The target is an SseB protein N-terminal domain-containing protein from Eubacteriales.

Target sequence: MFKDLFKKKEVVDNNINFDVLVEKVKKMPFKEGQNFLWKETFSLDKWNFITKPVMDINDPRPFIGEVEGKGWMYVFTDGPHARKFGEAQRLVNADGSINTIAMEPAKAVEWLCKWEESGVYGIMFNAGEFCWFAPIANLKPIMEYLNGGNA

Starting antibody Fv, with heavy (HC) and light (LC) chains each numbered sequentially: VH: QVHLVQSGAEVKEPGSSVTVSCKASGGIFIFYAVSWVRQAPGQGLEWMGGIEPFHKTATSAQRFQGRVTFTADESTTTVYMDLSSLRSDDTAVYYCARHPSLFNLQPKYTSDDDLPSWGQGTLVTVSS VL: EIVMTQSPATLSLSSGERATLSCRASRSISDELAWYQQKPGQAPRLLIYDASNRATGFSARFAGSGSGTEFTLTISSLQSEDSAIYYCQQERGFLEWTFGQGTKVEIK

Backbone model:
């Protein structure tokens, strides 16, 4: 079986390329496209947070950047997106590898709430051309909305 | 809390170009898109297009294709509308309006700050 | 393109009367319909969003209703300050707005 996602996109939702999804939702009705993007985001097995090259295994420290004077954390749907950002931001190890923390979405939301209490404002998924974002404070309400079965 | 301030009135010759600026204050600039709407004297509202500044996603209404360009400068929180090949029937008040980005993880219109807000308008007069 | 059609073009009523403004979309827009009020020399002001939600600063006299292709704005007791042009607007697509041609509301 080939691993070409474009050849199988119509059949298997768990093979969704998020860059393709971002382009698709631009052409959907606004509310439908937004809801679709959030559903797929929360359906990911893991959210991958990029960290600084040196990490405390007992208290891992995510990379915190700045957007418009506020602290932001960066989440990635896959290794290739995380690597592209990490290389551009010089977050690579001496051997060229990238450190990440992978969490299930529900665990990630709980963890992010702690960072929001410490003053971190937002998160950005797949930072770059095909990104999407939110205030951390909105993640729990959105997750609860999606779990209510109305999405 | 959100405030959109547009550049001042312009008087232009036919065949020239105009740039109208729209500076936003308040809120997080990347959470929003900006639409441009014009109104000729005694006429209704006409949507021209808009831009989502962070992705640089821009859309133009079909009747302005090839004449209008939208750009954004994140560092100054300013959006620009450039209209070229001006004609006398381009005489109008030009408005910018801020509204939610599709890529912001929140329901549309979840607070008063998310509701569309409008600049004061910019009169562009194209001499006949 | 989704065409928005308003009726009537002009509505002339006495103070205290009920005004009813209609807006039709050329295809379904679900509830993604706004109403704007515009007074002479001013920018349009958002009045109703998502078909029925009243924006902050407007009296409960204003009510929006409808879904799909048929929408109504009602002013339950017309006041002199309600004299304006009212536009319906759809934003079902991202960065795709269409306005109706407007309904002018006048006090006799």
């Amino acid at each position: 079986m080939f691993k070409d996602l474009f050849k199988k996109k119509e059949v298997v939702d768990n093979n969704i390329n998020f860059d393709v999804l971002v382009e698709k939702v631009k052409k959907m009705p606004f509310k439908e496209g937004q809801n679709f993007l959030w559903k797929e985001t929360f359906s990911l097995d893991k959210w991958n947070f990029i960290t600084k090259p040196v990490m405390d295994i007992n208290d891992p420290r995510p990379f915190i950047g700045e957007v418009e004077g506020k602290g932001w954390m960066y989440v990635f749907t896959d290794g290739p997106h995380a690597r592209k950002f990490g290389e551009a931001q010089r977050l690579v190890n001496a051997d060229g590898s990238i450190n990440t923390i992978a969490m299930e979405p529900a665990k990630a939301v709980e963890w992010l709430c702690k960072w929001e209490e410490s003053g971190v404002y937002g998160i950005m998924f797949n930072a770059g051309e095909f990104c999407w974002f939110a205030p951390i404070a909105n993640l729990k309400p959105i997750m609860e909305y999606l779990n209510g079965g109305n999405a | 809390q959100v405030h959109l301030v547009q550049s001042g009135a312009e008087v232009k010759e036919p065949g020239s170009s105009v740039t109208v600026s729209c500076k936003a204050s308040g809120g997080i600039f990347i959470f929003y898109a900006v639409s441009w709407v014009r109104q000729a004297p005694g006429q209704g509202l006409e949507w021209m297009g808009g831009i989502e500044p962070f992705h640089k996603t821009a859309t133009s209404a079909q009747r302005f294709q090839g004449r209008v360009t939208f750009t954004a400068d994140e560092s100054t929180t300013t959006v620009y509308m450039d209209l070229s090949s001006l004609r006398s029937d381009d005489t109008a008040v030009y408005y910018c309006a801020r509204h939610p980005s599709l890529f912001n993880l929140q329901p549309k219109y979840t607070s008063d700050d998310d509701l569309p807000s409008w600049g004061q308008g910019t009169l562009v007069t194209v001499s006949s | 393109e989704i065409v928005m059609t308003q009726s009537p073009a002009t509505l002339s009523l006495s103070s205290g009367e009920r005004a009813t403004l209609s807006c039709r979309a050329s295809r379904s827009i679900s509830d993604e319909l706004a109403w704007y009020q515009q007074k002479p020399g001013q920018a349009p002001r958002l009045l109703i969003y998502d078909a029925s939600n009243r924006a902050t600063g407007f009296s409960a006299r204003f009510a929006g209703s409808g879904s799909g292709t048929e929408f109504t704005l009602t002013i339950s007791s017309l006041q002199s300050e309600d004299s304006a042009i009212y536009y319906c607007q759809q934003e079902r697509g991202f960065l795709e707005w269409t306005f109706g041609q407007g309904t002018k509301v006048e006090i006799k």

All structures and binding outcomes here come from a prediction model, not from measurement.

## Design 1

HC p.Ile30Lys with LC p.Glu32Leu is predicted to bind far worse than the starting antibody. In CDR-H1, HC Ile30 rests against target Val67, Trp72 and Phe133, whereas Lys keeps only the backbone hydrogen bond to target Glu68. In CDR-L1, Leu loses the hydrogen bond to the target Lys31 backbone. Both plausibly mismatch their surroundings: a charge by a greasy patch, a hydrocarbon by a lysine.

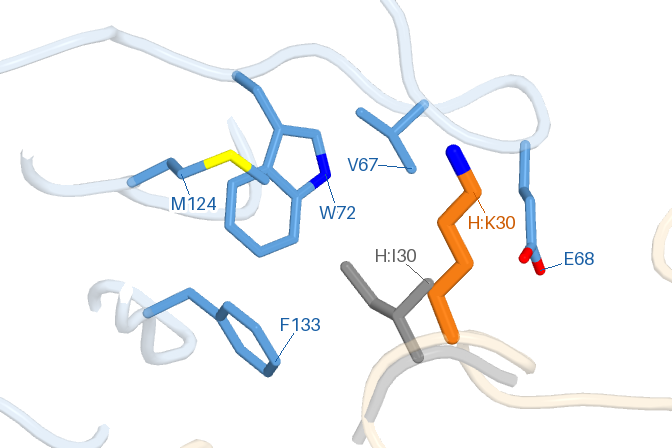
HC p.Ile30Lys, old side chain gray and new orange, with target Val67, Glu68, Trp72 and Phe133 in blue. Throughout, dashed lines are the polar contacts of just the one model drawn; the text goes by what most predictions agree on, which may be fewer bonds.

## Design 2

With HC p.Leu105Phe and LC p.Arg92Tyr, predicted binding is essentially unchanged, so the starting antibody remains the incumbent. In CDR-H3, Phe still meets target Trp38 and Ile142 and adds Gln34 and Tyr145, but loses the backbone pairing with target Phe133. In CDR-L3, Tyr gives up a salt bridge to target Glu32. Gains and losses may cancel.

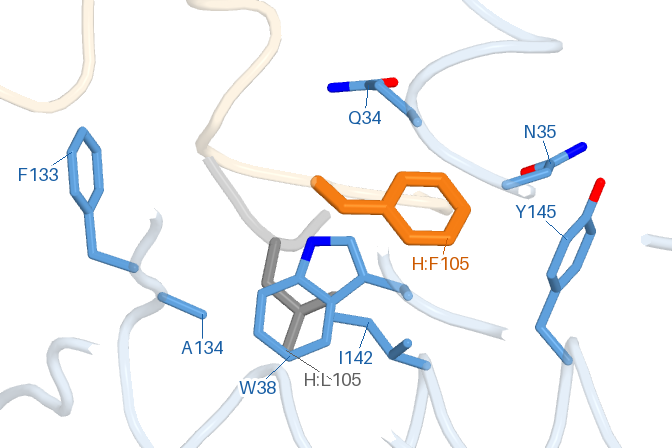
HC p.Leu105Phe with target Gln34, Trp38, Phe133, Ile142 and Tyr145.

## Design 3

LC p.Glu32Asp plus LC p.Arg92Tyr is predicted to boost binding and becomes the incumbent. The shorter acid trades a hydrogen bond to the target Lys31 backbone for a salt bridge with its side chain. LC Tyr92 preserves the contact with target Pro29 and the backbone bond to target Phe30. Since Tyr also appears in design 2, Asp is the likelier contributor, though neither is tested alone.

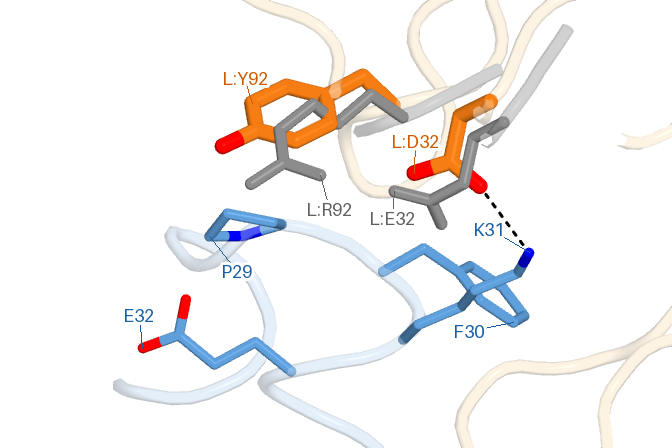
LC p.Arg92Tyr and p.Glu32Asp with target Pro29, Phe30, Lys31 and Glu32.

## Design 4

Combining HC p.Phe31Arg, HC p.Asn104Ile, LC p.Tyr92Leu and LC p.Phe94Gly makes binding much less likely, by the model. The antibody cannot be placed reliably, so the new contacts are unknown. One suspect is Arg, which brings charge where HC Phe31 lies against target Trp72, Tyr121, Phe133 and Pro135.

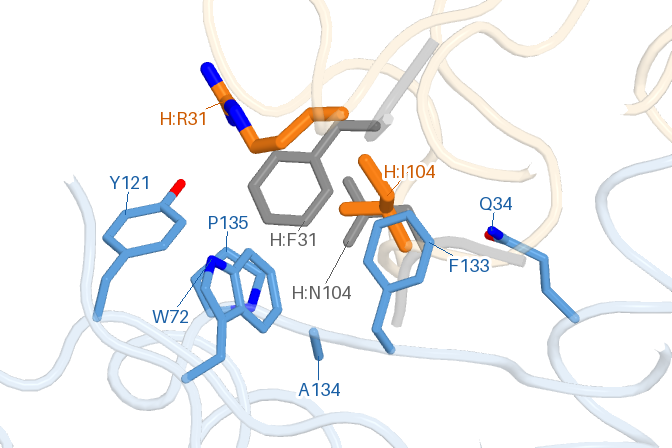
HC p.Asn104Ile and p.Phe31Arg with target Gln34, Trp72, Tyr121, Phe133 and Pro135.

## Design 5

HC p.Phe29Tyr, HC p.Phe54Asn, HC p.His55Lys and LC p.Asp32Tyr together score far below the incumbent. In CDR-H2, Asn loses contact with target Met124 and Cys131, while Lys hydrogen-bonds to the target backbone but no longer nestles against target Phe130 and Cys131. LC Tyr32 forfeits the salt bridge to target Lys31. HC Tyr29 keeps its backbone bond, so the other changes look more responsible.

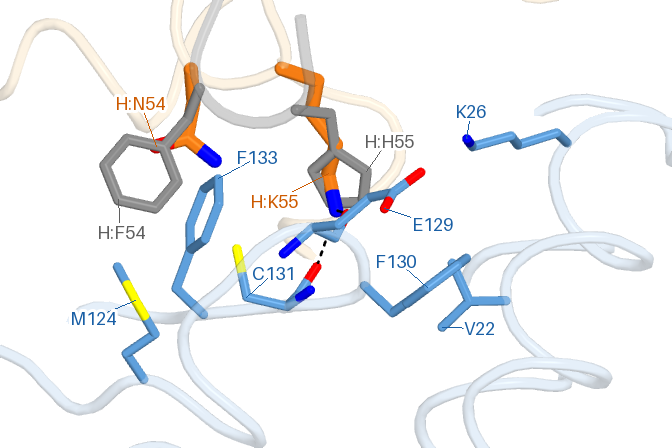
HC p.His55Lys and p.Phe54Asn with target Met124, Glu129, Phe130, Cys131 and Phe133.

## Design 6

Predicted binding is weaker with HC p.Phe31Met, HC p.Leu105Met, HC p.Gln106Pro and LC p.Tyr92Arg. HC Met31 covers less surface than Phe, and HC Met105 only grazes the target, losing the backbone pairing with target Phe133. HC Pro106 drops hydrogen bonds to target Gln34 and Asn138. Proline lacks a backbone NH and restricts the loop, which may dislodge its neighbor. LC Arg92 regains its salt bridge, evidently without compensating.

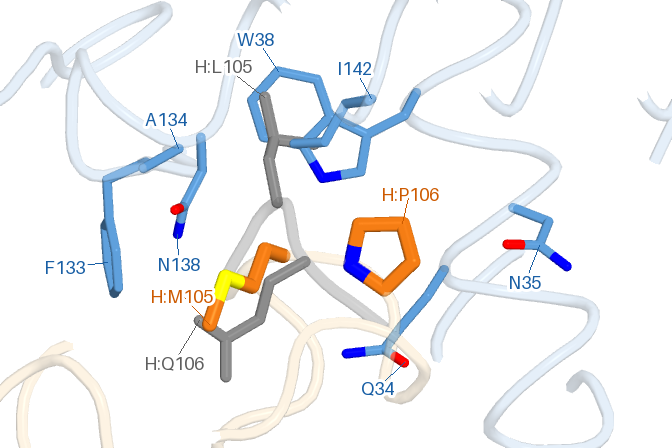
HC p.Leu105Met and p.Gln106Pro with target Gln34, Trp38, Phe133, Asn138 and Ile142.

## Design 7

HC p.Ser101Trp, HC p.Asn104Val, HC p.Leu105Asn and LC p.Tyr92Leu are predicted to diminish binding sharply. The antibody shifts position. Polar HC Asn105 abandons the pocket lined by target Trp38, Phe125 and Trp132, while HC Val104 and LC Leu92 lose their backbone bonds to target Gln34 and Phe30, respectively. Bulky HC Trp101 reaches target Phe133, but may help displace the loop.

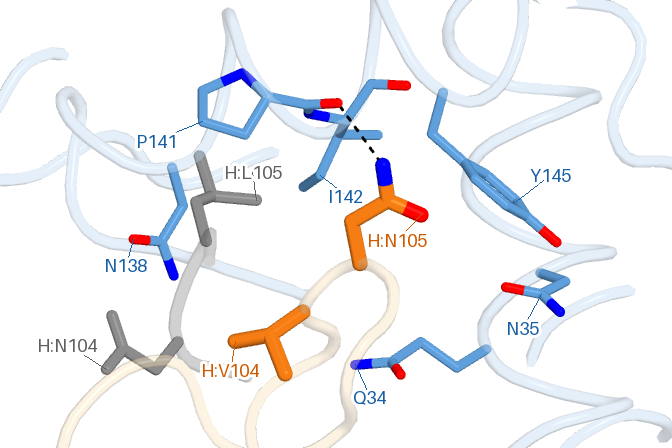
HC p.Leu105Asn and p.Asn104Val with target Gln34, Asn138, Ile142 and Tyr145, the old binder overlaid on the new pose.

## Design 8

The pair HC p.Ile30Phe and HC p.Asn104Gln is predicted to bind much worse. HC Phe30 lies against target Glu68 instead of Trp72 and Phe133, and neighboring HC Phe31 slips off target Tyr121 and Pro135. Gln keeps the contacts Asn makes. CDR-H1 rearrangement may matter, but the contacts do not clearly explain so large a drop.

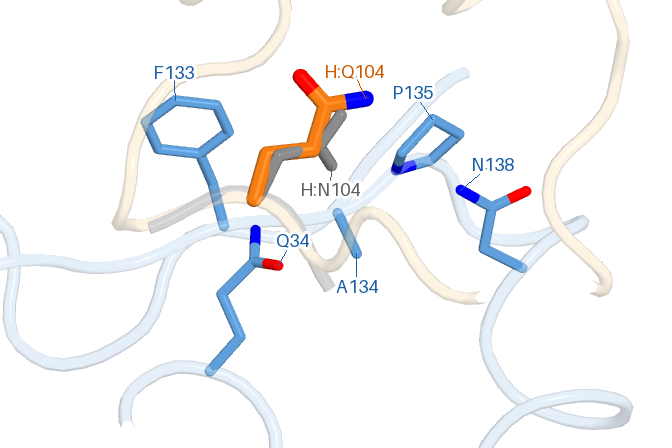
HC p.Asn104Gln with target Gln34, Phe133 and Asn138.

## Design 9

HC p.Leu102Ile with LC p.Gly93Asp scores well below the incumbent. Ile retains target Val25, Phe30 and Gly33 but loses Gln34. Gly only skims target Met28 and Phe30, and Asp finds no lasting partner. Charge beside this nonpolar stretch could be costly, as could β-branching in CDR-H3.

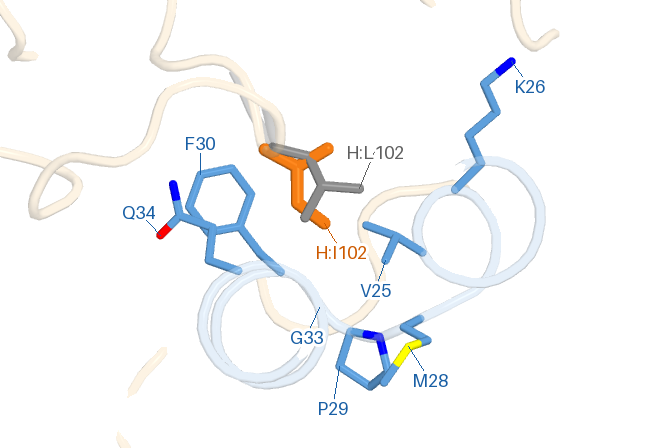
HC p.Leu102Ile with target Val25, Phe30, Gly33 and Gln34.

## Design 10

By the model, HC p.Pro100Asn with LC p.Gly93Asp is far less likely to bind. No dependable pose emerges. HC Pro100 only brushes target Phe30, so any role it has may be in shaping the loop. Asp at LC 93 is shared with design 9, which adds suspicion without isolating it.

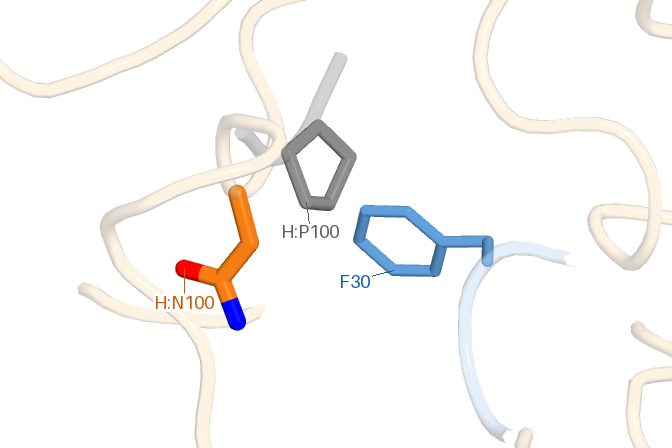
HC p.Pro100Asn with target Phe30.

## Design 11

HC p.Ile30Phe, HC p.Leu105Met, LC p.Gly93Tyr and LC p.Phe94Gln are predicted to bind better, and all carry forward into the new incumbent. LC Tyr93 lays a ring against target Met28 and Pro29, and LC Gln94 settles against target Phe30. HC Met105 meets target Trp38 and Ile142 and, unlike in design 6, keeps its backbone pairing with target Phe133. HC Phe30 shows only its backbone bond. Both HC mutations also occur in lower-scoring designs, so context seems to matter.

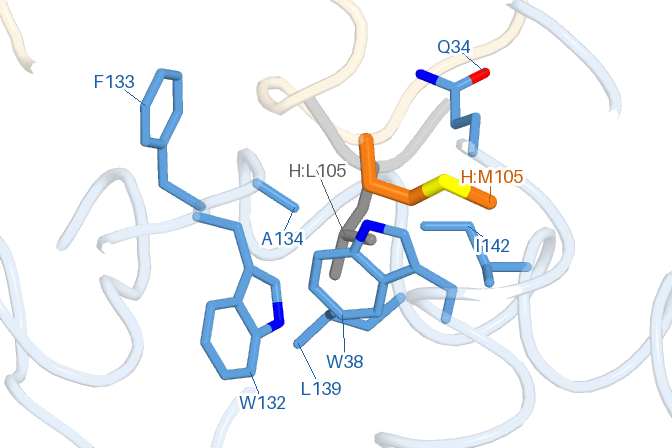
HC p.Leu105Met with target Gln34, Trp38, Phe133 and Ile142.

## Design 12

HC p.Ile28Val, HC p.Phe30Asp, HC p.Leu102Phe and LC p.Tyr93His give weaker predicted binding. HC Asp30 sits near target Glu68, where like charges probably repel. HC Phe102 reproduces the Leu contacts, but adjacent HC Phe103 loses target Val25 and Leu37. LC His93 swaps its nonpolar contact with target Met28 for a hydrogen bond, while HC Val28 actually gains neighbors.

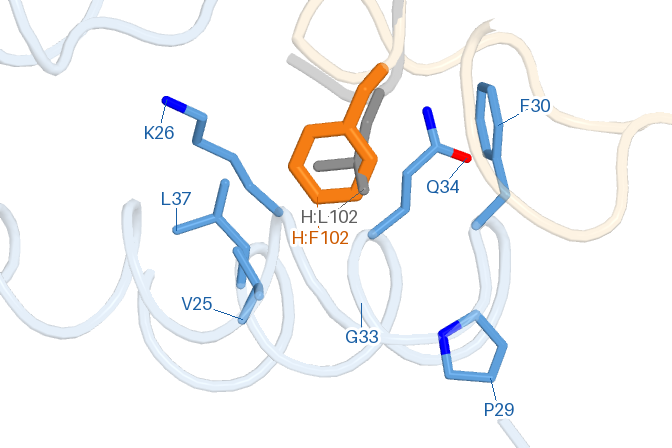
HC p.Leu102Phe with target Val25, Phe30, Gly33, Gln34 and Leu37.

## Design 13

Predicted binding is stronger with HC p.Phe31Met, HC p.Phe54Ile, HC p.Gln106Lys and LC p.Glu91Asp, making this the incumbent. Flexible HC Met31 keeps target Trp72 and Phe133 and exchanges Val67 and Met124 for Tyr121 and Pro135, possibly leaving room for HC Phe30. HC Ile54 preserves contact with target Cys131 and Phe133. HC Lys106 retains the backbone bond to target Gln34 and adds Asn138, while LC Asp91 stays peripheral. No single mutation can take the credit.

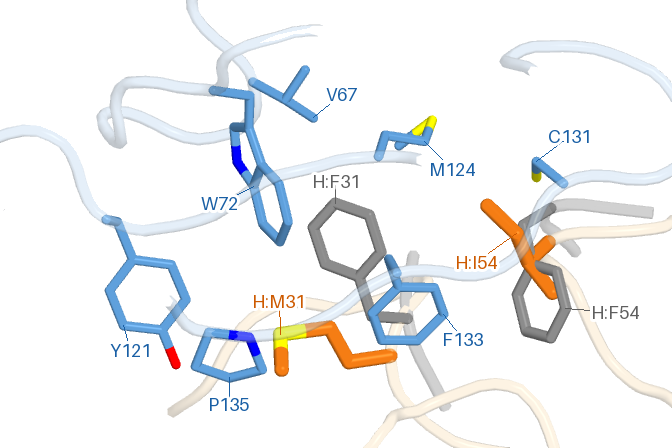
HC p.Phe31Met and p.Phe54Ile with target Trp72, Tyr121, Cys131, Phe133 and Pro135.

## Design 14

The model predicts that HC p.Phe29Leu, HC p.Phe103Leu, HC p.Pro107Leu and LC p.Tyr92Leu greatly diminish binding. HC Phe103 fills a site formed by target Val22, Val25, Lys26, Leu37 and Trp132, and pairs with the target Phe133 backbone. Leu loses virtually all of this, probably the main cost. HC Leu107 also leaves target Trp38, whereas the other new leucines keep their backbone bonds.

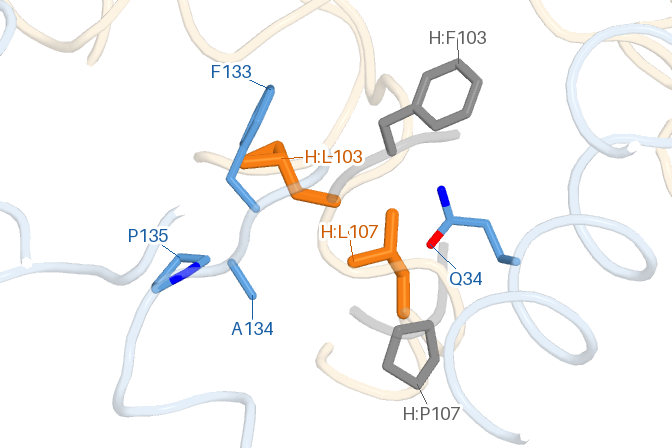
HC p.Phe103Leu and p.Pro107Leu with target Gln34, Phe133 and Pro135, the old binder overlaid on the new pose.

## Design 15

HC p.Met105His plus LC p.Tyr93Lys scores far below the incumbent. His keeps the backbone bonds but misses target Phe42, Phe125 and Trp132, which Met reaches. A rigid, polar ring seems ill suited to that pocket. Lys makes only glancing contact along target Lys27 to Pro29, where Tyr lies snugly.

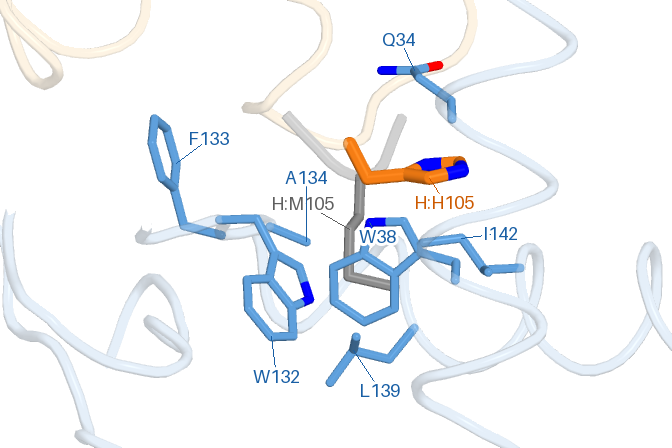
HC p.Met105His with target Trp38, Trp132, Phe133 and Ile142.

## What the predictions favor

Design 13 is the best overall and is predicted to bind far better than the starting antibody.

Its sequence: VH: QVHLVQSGAEVKEPGSSVTVSCKASGGIFFMYAVSWVRQAPGQGLEWMGGIEPIHKTATSAQRFQGRVTFTADESTTTVYMDLSSLRSDDTAVYYCARHPSLFNMKPKYTSDDDLPSWGQGTLVTVSS VL: EIVMTQSPATLSLSSGERATLSCRASRSISDDLAWYQQKPGQAPRLLIYDASNRATGFSARFAGSGSGTEFTLTISSLQSEDSAIYYCQQDYYQLEWTFGQGTKVEIK

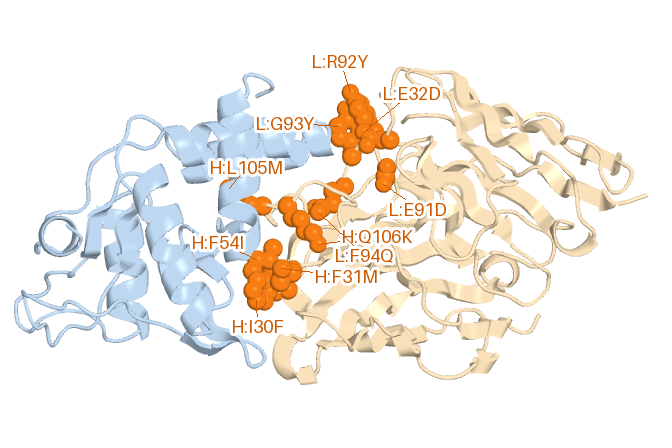
The final complex, target pale blue and binder pale orange, with side chains that differ from the start as orange spheres.

The predictions favor a hydrophobic CDR-H3 anchor: Phe at HC 103 and Met or Leu at HC 105, both paired with the backbone of target Phe133. HC Leu102, Asn104 and Lys106 add backbone bonds to target Gln34. Nonpolar side chains at HC 30, 31 and 54 cover the patch around target Trp72, Cys131 and Phe133, with HC His55 bonding alongside. On the light chain, Asp at 31, 32 and 50 complements target Lys31, and Tyr at 92 and 93 suits the stretch around target Pro29.

The model disfavors designs with charge at HC 30, HC 31 or LC 93, polar residues at HC 54 or 105, proline at HC 106, replacements for HC Phe103 or Asn104, or no acid at LC 32. Because mutations always come in combination, each of these preferences is an inference.